# Interface edits in a nanobody designed against carbon monoxide dehydrogenase subunit G

Target, from Paraburkholderia carbon monoxide dehydrogenase subunit G: MKLTDQTILPVPPEAAWRALNDPVVLEACLPGCKALKRLDDLHFESTVQIRVGPMAATFKSNVELSDLDPPRAYTIAGMGSAGALGFAKVTARLQLEAQGNTTVLVYDADVEIGGKLMSVGSRLIQSAASKNLDEFFSALKAHVESHAL

Starting binder, a 125-residue nanobody: EVQLVESGGGLVQPGGSLRLSCAASGFTLSLYSMAWFRQAPGKEREGVSGIVTRIGSTYYADSVKGRFTISSDNAKNTVYLQMNSLRPEDTAVYYCARKGEGKSGQFYEESMAYWGKGTLVTVSS

The predicted pose of the binder on its target:
């Protein structure tokens, strides 16, 4: 499943970069996030509960960052397990481009879902992914608006 | 204020071509993803095509893939829909739409915040 789009963050790229790489900010903005722990500069662990159709799945995930070009770009690779329900694998490239005093964030993500979670159907899975991404960016925008000045 | 003005609709025979334009004002086109929707008489409005204007990535409904091409000219603040090999079932009012702030990944009707008034395309022999 591919998710490619753009969105606007109302802060310059340097501030957007700091927010996107701050585990406190990420934990606050990720829908259903129960825990987010930074292991080192490139590795995170997370526990996130996501609703997919009639199911609620808790993913325990390892996340790796790579190809960093601060404050402009980086790659995220995540592999999460929901136990008997299945797994989610995410690879995403994020790019931050200056637009005056704002940032255009372009993202290109590939999401793979497997196991029992697939029984809910691809449309519900796509809907859940899009909804969680929308909620994340909405929360991130609200955060940077209240803390950027 | 955000305004979207469609043009280029009309009557065309099956197998013909039309080029629709959407003139955008009140915002910078390269900052927002754009889409074309259509509504045939008695039908629900459906997605036709979308474009991530910053990078030119596109998507198409299966029913129009290979026949329709979406494009943008960010310098002119205009989005285009080239419609080729037109069929009677392509008869509809075509709407230009801008994706809402904070909407991600998908070109569904509920993700759109601004709509044009539409332009009628009639494909009839």
């Amino acid at each position: 499943m591919k998710l490619t789009d753009q969105t606007i963050l109302p802060v310059p790229p340097e501030a957007a970069w700091r927010a996107l790489n701050d585990p406190v900010v990420l934990e606050a903005c990720l829908p259903g996030c129960k825990a987010l722990k930074r292991l080192d500069d490139l590795h995170f662990e997370s526990t996130v509960q996501i609703r997919v159709g009639p199911m609620a799945a808790t993913f325990k995930s390892n996340v790796e960052l790579s190809d960093l070009d601060p404050p402009r770009a980086y790659t995220i690779a995540g592999m999460g397990s929901a136990g008997a329900l299945g797994f989610a694998k995410v690879t995403a490239r994020l790019q931050l481009e200056a637009q005056g005093n704002t940032t255009v964030l372009v993202y290109d993500a590939d999401v793979e879902i497997g196991g029992k979670l697939m029984s809910v159907g691809s449309r519900l899975i796509q809907s859940a992914a899009s909804k969680n991404l929308d909620e994340f960016f909405s929360a991130l925008k609200a955060h940077v608006e209240s803390h950027a000045l | 204020e955000v305004q979207l003005v469609e043009s280029g609709g009309g009557l065309v025979q099956p197998g013909g071509s039309l080029r629709l334009s959407c003139a955008a004002s009140g915002f910078t086109l390269s900052l927002y993803s754009m889409a074309w929707f259509r509504q045939a008489p008695g039908k629900e409005r459906e997605g036709v095509s979308g474009i991530v204007t910053r990078i030119g990535s596109t998507y198409y409904a299966d029913s129009v893939k290979g026949r329709f091409t979406i494009s943008s000219d960010n310098a002119k603040n205009t989005v285009y829909l080239q419609m080729n090999s037109l069929r009677p079932e392509d008869t509809a009012v075509y709407y230009c739409a801008r994706k809402g702030e904070g909407k991600s990944g998908q070109f569904y009707e509920e993700s759109m915040a601004y709509w044009g008034k539409g332009t009628l395309v009639t494909v009839s022999s």

The site combined strand and helix surfaces. The binder's CDR1 and CDR2 loops met target strand residues including Asp5, Gln6, Ile8 and Val106, while CDR3 reached from target Asp5 to Asp134 on a helix. Numbering is sequential along each chain and follows no antibody scheme. Structures and binding outcomes were all computed, and nothing was measured.

## 1. S33T

S33T left the binder's predicted hold on the target about as it was. Serine and threonine at this CDR1 position both hydrogen-bonded to target Asp5, consistent with their shared hydroxyl. The starting design remained the current lead.

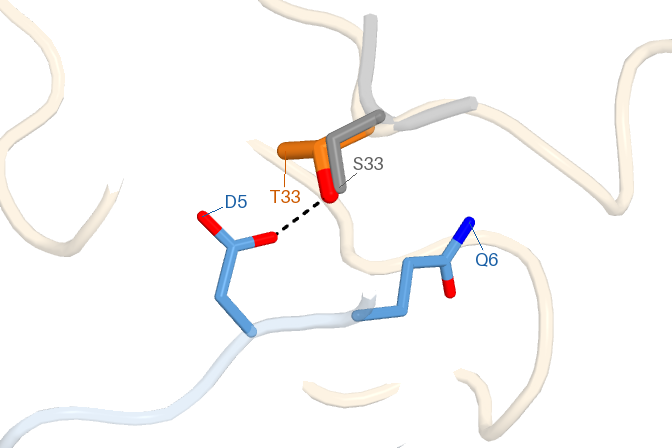
S33T beside target Asp5 and Gln6, with the old side chain gray, the new one orange and target residues blue. These views use one predicted model apiece and draw its polar contacts as dashes; the text counts only contacts that most of the models share.

## 2. Y32W+R54S+E101M

Much weaker binding was computed for Y32W+R54S+E101M. In the current lead, Tyr32 rested against target Ile8, Arg54 formed a salt bridge with target Glu97, and Glu101 had no consistent partner. The mutant could not be placed reliably, and no single edit could be blamed.

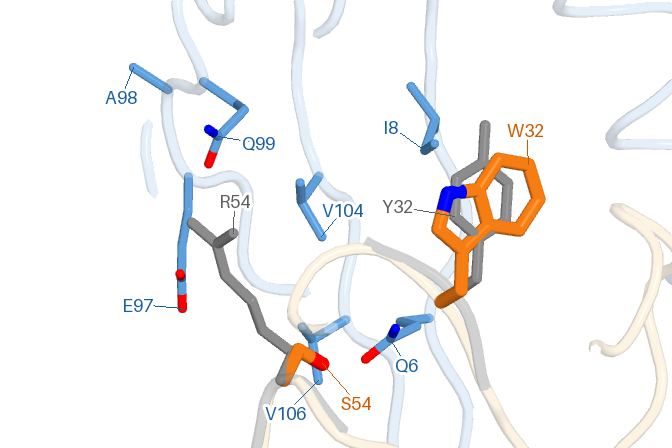
R54S and Y32W overlaid on the earlier pose, near target Gln6, Ile8, Glu97 and Gln99.

## 3. R54Q

Predicted binding worsened with R54Q. The CDR2 glutamine kept a backbone hydrogen bond to target Gln6 and packing against target Val104 and Val106. It lost arginine's salt bridge to target Glu97 and hydrogen bond to target Gln99, which probably explained the decline.

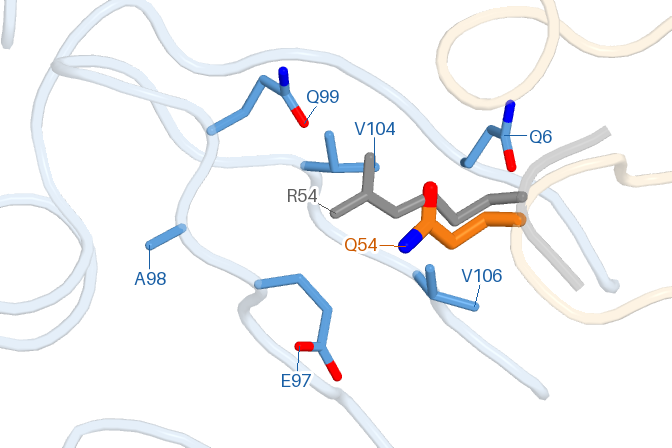
R54Q with target Gln6, Glu97, Gln99, Val104 and Val106.

## 4. S33A+I55W+G105N

Modelled affinity for S33A+I55W+G105N declined steeply from the current lead. Binder Ser33 had hydrogen-bonded to target Asp5, Ile55 had touched target Val106, and the Gly105 backbone had bonded to target Asp5 and Tyr107. No dependable complex emerged, so the lost hydroxyl and added bulk were only possible causes.

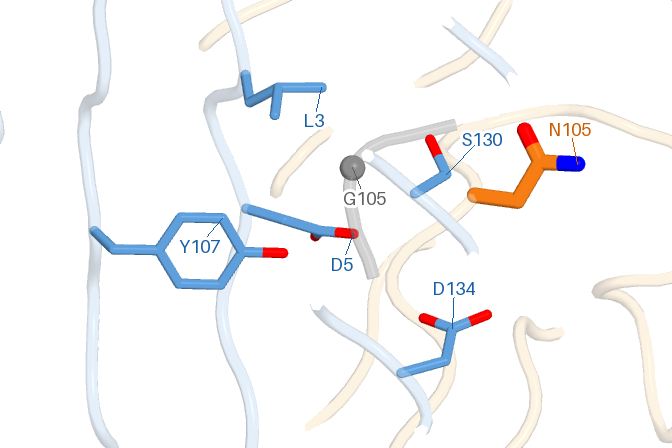
G105N superimposed on the earlier pose, among target Asp5, Tyr107 and Asp134.

## 5. L31S+S33T+R54Q

Relative to the current lead, L31S+S33T+R54Q raised predicted affinity. In CDR1, Ser31 hydrogen-bonded to target Gln99, whose polar side chain leucine had only leaned against. Binder Thr33 kept the bond to target Asp5, while Gln54 touched target Glu97 without a salt bridge. In CDR3, Glu101 gained a salt bridge to target Lys141 and Lys103 a backbone bond to target Asp134, although Gly105 lost its bond to target Tyr107.

Since S33T alone was neutral and R54Q alone unfavorable, Ser31 may have compensated by taking over the bond to target Gln99, but it was never tested alone. All three edits were carried forward.

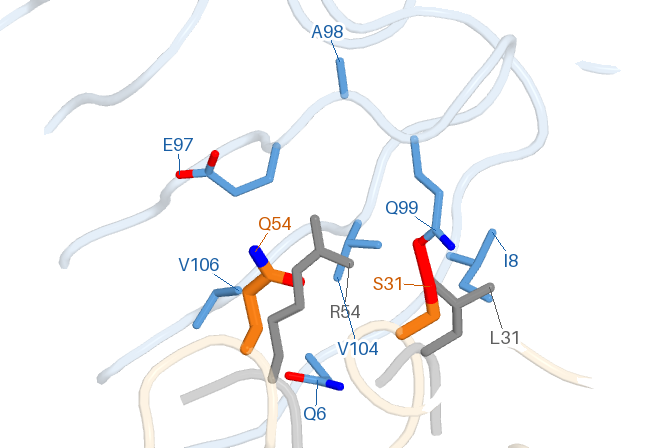
R54Q and L31S with target Gln6, Ile8, Glu97 and Gln99.

## 6. Y108R

With Y108R in place, the binder was expected to bind better. The CDR3 tyrosine had only grazed target Arg123, whereas arginine lay against target Ser130, Lys131 and Asp134 and formed a salt bridge with the aspartate. A long, positive side chain apparently suited this part of the helix, even though binder Glu101 lost its salt bridge. The mutant became the current lead.

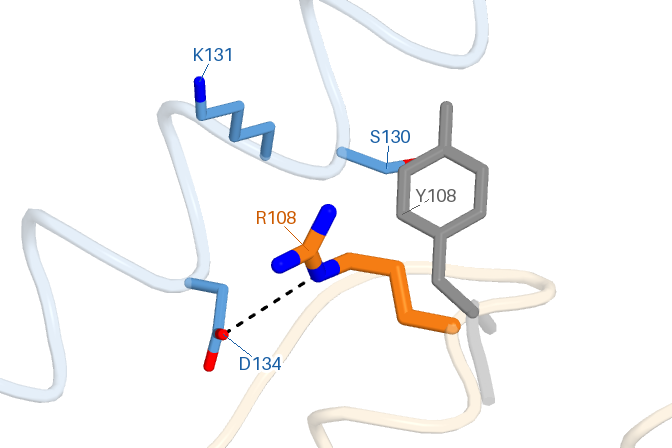
Y108R near target Ser130, Lys131 and Asp134, with the old binder overlaid on the new pose.

## 7. I55V+T58W+Y59H

I55V+T58W+Y59H left the predicted hold far looser. Within CDR2, Ile55 had contacted target Val106, Tyr59 had brushed target Thr4, and Thr58 had made no lasting contact. The mutant's placement was uncertain, and these sparse contacts did not explain the loss.

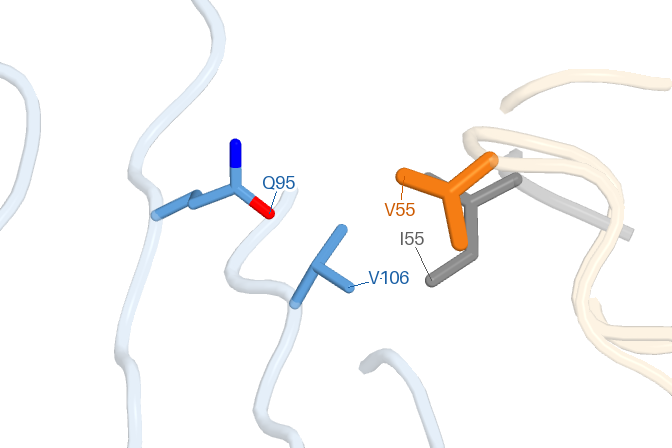
I55V beside target Gln95 and Val106.

## 8. S111A

Far weaker binding was computed for S111A. CDR3 Ser111 had made marginal contact with target Asp134, and alanine had no steady partner. Elsewhere, backbone bonds from binder Thr53 to target Gln6 and binder Gly102 to target Ile8 disappeared, while other contacts returned. The hydroxyl may have supported the loop's shape, since its direct contact seemed too slight to account for the drop.

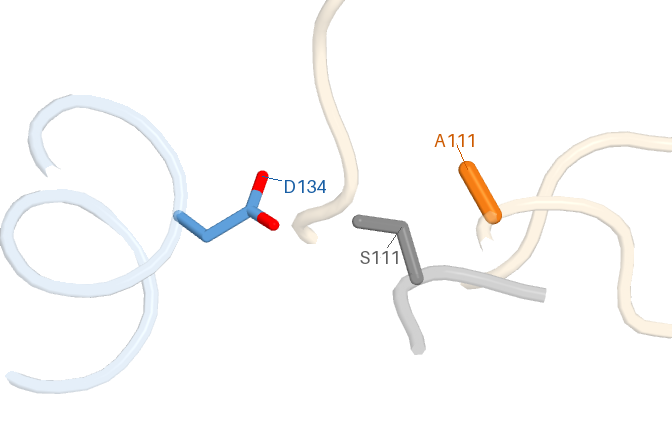
S111A beside target Asp134.

## 9. T53L

Predicted binding worsened sharply with T53L. CDR2 Thr53 had made a backbone hydrogen bond to target Gln6, and the mutant had no reliable bound arrangement. A larger, nonpolar side chain may have fitted poorly beside that glutamine.

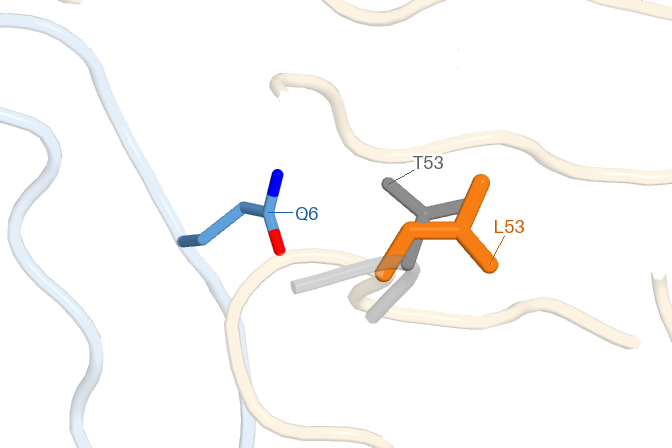
T53L overlaid on the earlier pose, next to target Gln6.

## 10. I55T

Modelled affinity for I55T improved on the current lead. Threonine preserved the CDR2 contact with target Val106, and binder Thr33 gained a hydrogen bond to the backbone of target Gln6. The smaller, more polar branched residue may have let the loops settle better against the strand. The edit was kept.

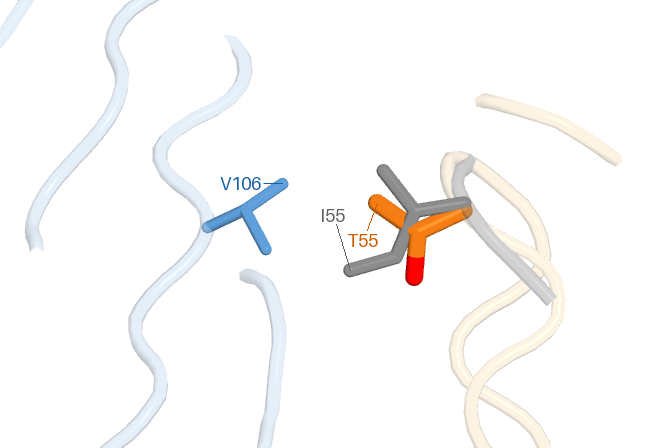
I55T beside target Val106.

## 11. Y59Q

Against the current lead, Y59Q greatly lowered predicted affinity. Glutamine packed against target Thr4 and bonded to its backbone, where tyrosine had scarcely reached. However, binder Thr33 lost its packing on target Asp5 and its bond to target Gln6, and binder Gly102 lost its bond to target Thr7. The local gain seemingly came at the expense of more central contacts.

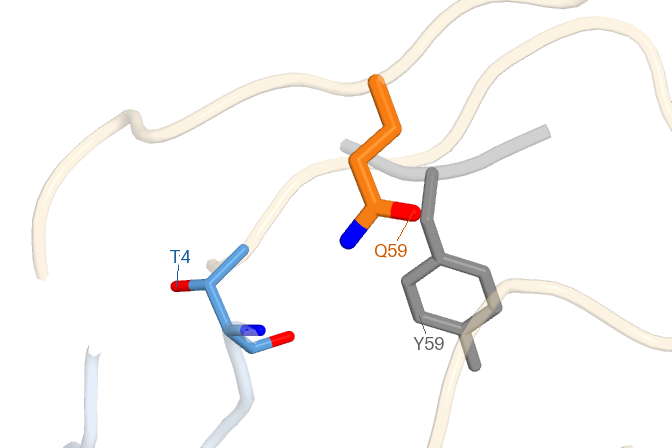
Y59Q beside target Thr4.

## 12. G105Y+F107Y+R108Y

With G105Y+F107Y+R108Y, the binder was expected to bind much worse. These CDR3 edits removed the arginine paired with target Asp134, enlarged the glycine bonded to target Asp5, and altered a phenylalanine that had skimmed target Gln126. No trustworthy pose resulted, and their effects could not be separated.

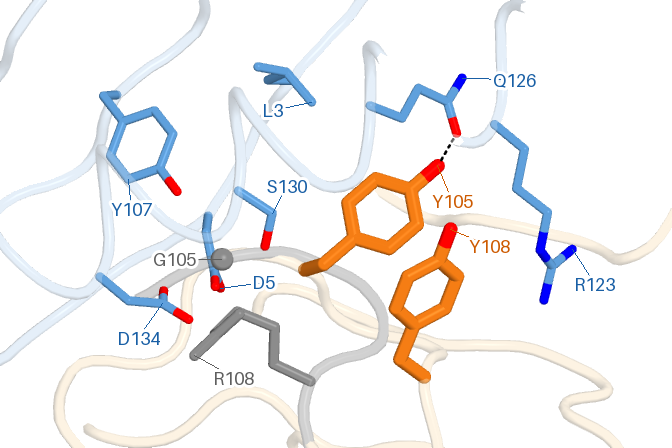
G105Y and R108Y with target Asp5, Tyr107, Arg123 and Asp134.

## 13. S104T+Q106D+R108Q

S104T+Q106D+R108Q loosened the predicted hold considerably. Binder Thr104 made broader contacts than serine, reaching target Asp5, Thr7 and Phe137. Binder Asp106, however, only touched target Ser130, giving up glutamine's contacts with target Leu3 and Thr4, and binder Gln108 lost arginine's grip on the helix. Those losses plausibly outweighed the added packing.

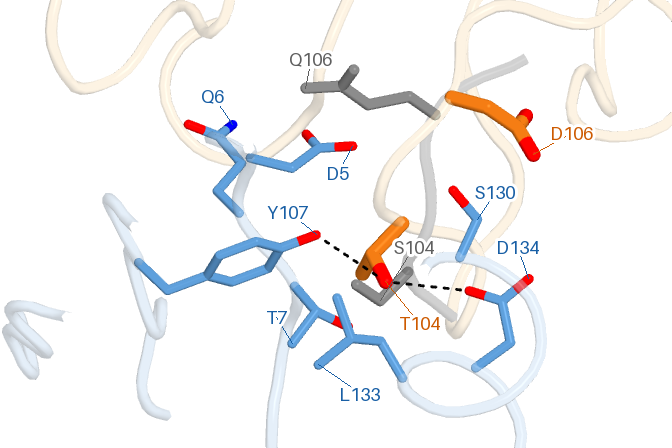
S104T and Q106D with target Asp5, Thr7, Tyr107, Ser130 and Asp134.

## 14. V52H

Computed binding was much weaker for V52H. CDR2 Val52 had nestled against target Thr4, Asp5 and Gln6. The mutant could not be positioned with confidence, possibly because the larger, polar ring did not fit there.

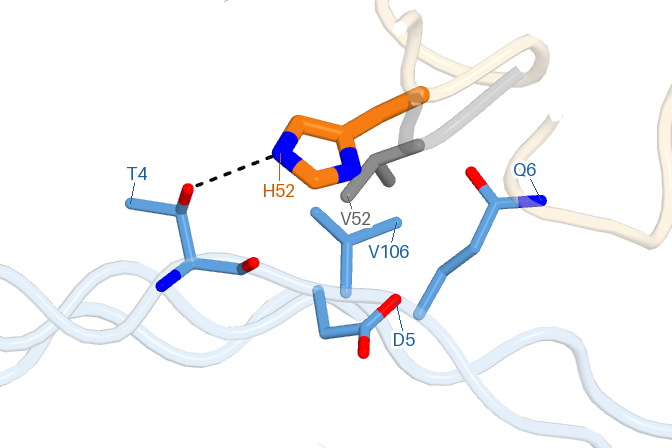
V52H with target Thr4, Asp5, Gln6 and Val106.

## 15. G105I

Predicted binding worsened greatly with G105I. Binder Gly105 had formed a backbone bond to target Asp5, and isoleucine yielded no convincing complex. Every mutant replacing this glycine fared poorly, suggesting a need for its small size or backbone flexibility, though only this one isolated the position.

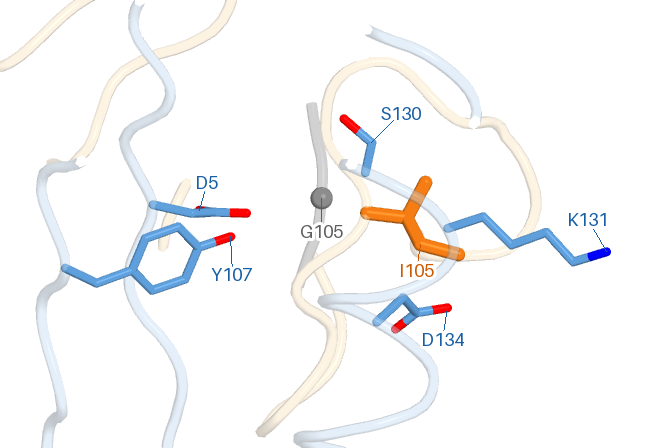
G105I superimposed on the earlier pose, among target Asp5, Tyr107, Ser130 and Asp134.

## 16. S30N+T55L+K103V

Compared with the current lead, S30N+T55L+K103V lowered predicted affinity by a wide margin. Binder Ser30 had bonded to target Gln6, and Thr55 had touched target Val106. Valine could not reproduce binder Lys103's salt bridge to target Asp134 or its side-chain bond to target Ser138. That loss was a plausible cause, but the edits came together and the pose was uncertain.

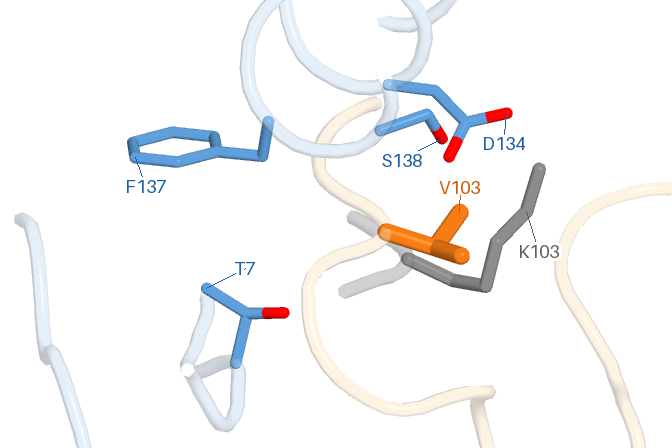
K103V overlaid on the earlier pose, near target Thr7, Asp134, Phe137 and Ser138.

## Final design and target preferences

The best design was mutant 10, which carried L31S+S33T+R54Q+I55T+Y108R and was predicted to bind far better than the start.

Final sequence: EVQLVESGGGLVQPGGSLRLSCAASGFTLSSYTMAWFRQAPGKEREGVSGIVTQTGSTYYADSVKGRFTISSDNAKNTVYLQMNSLRPEDTAVYYCARKGEGKSGQFREESMAYWGKGTLVTVSS

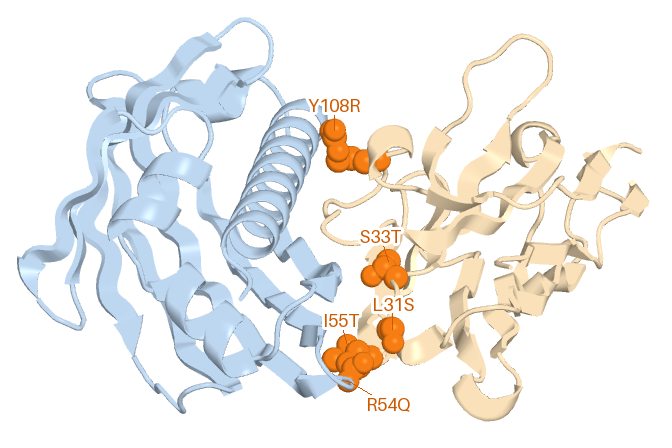
The final complex, with the target pale blue, the binder pale orange and side chains changed from the start as orange spheres.

Along the target strand from Thr4 to Ile8, the predictions favored compact binder residues: Val52 for packing, Thr33 and Thr53 for hydrogen bonds, and Gly102 and Gly105 for backbone contacts. Binder Lys99 paired with target Asp5. On the neighboring strands, binder Ser31 bonded to target Gln99, and Thr55 was preferred over isoleucine against target Val106. Binder Gln54 was favored only in combination with Ser31 and Thr33.

At the helix, the favored design placed long, positive side chains, Lys103 and Arg108, around target Asp134, with binder Ser104 and Gln106 linking helix and strands through hydrogen bonds. The predictions argued against bulkier residues at binder positions 52, 53 and 105, and against combinations that removed either positive charge. They also favored keeping binder Tyr59 and Ser111, whose replacement was costly despite their slight contact with the target.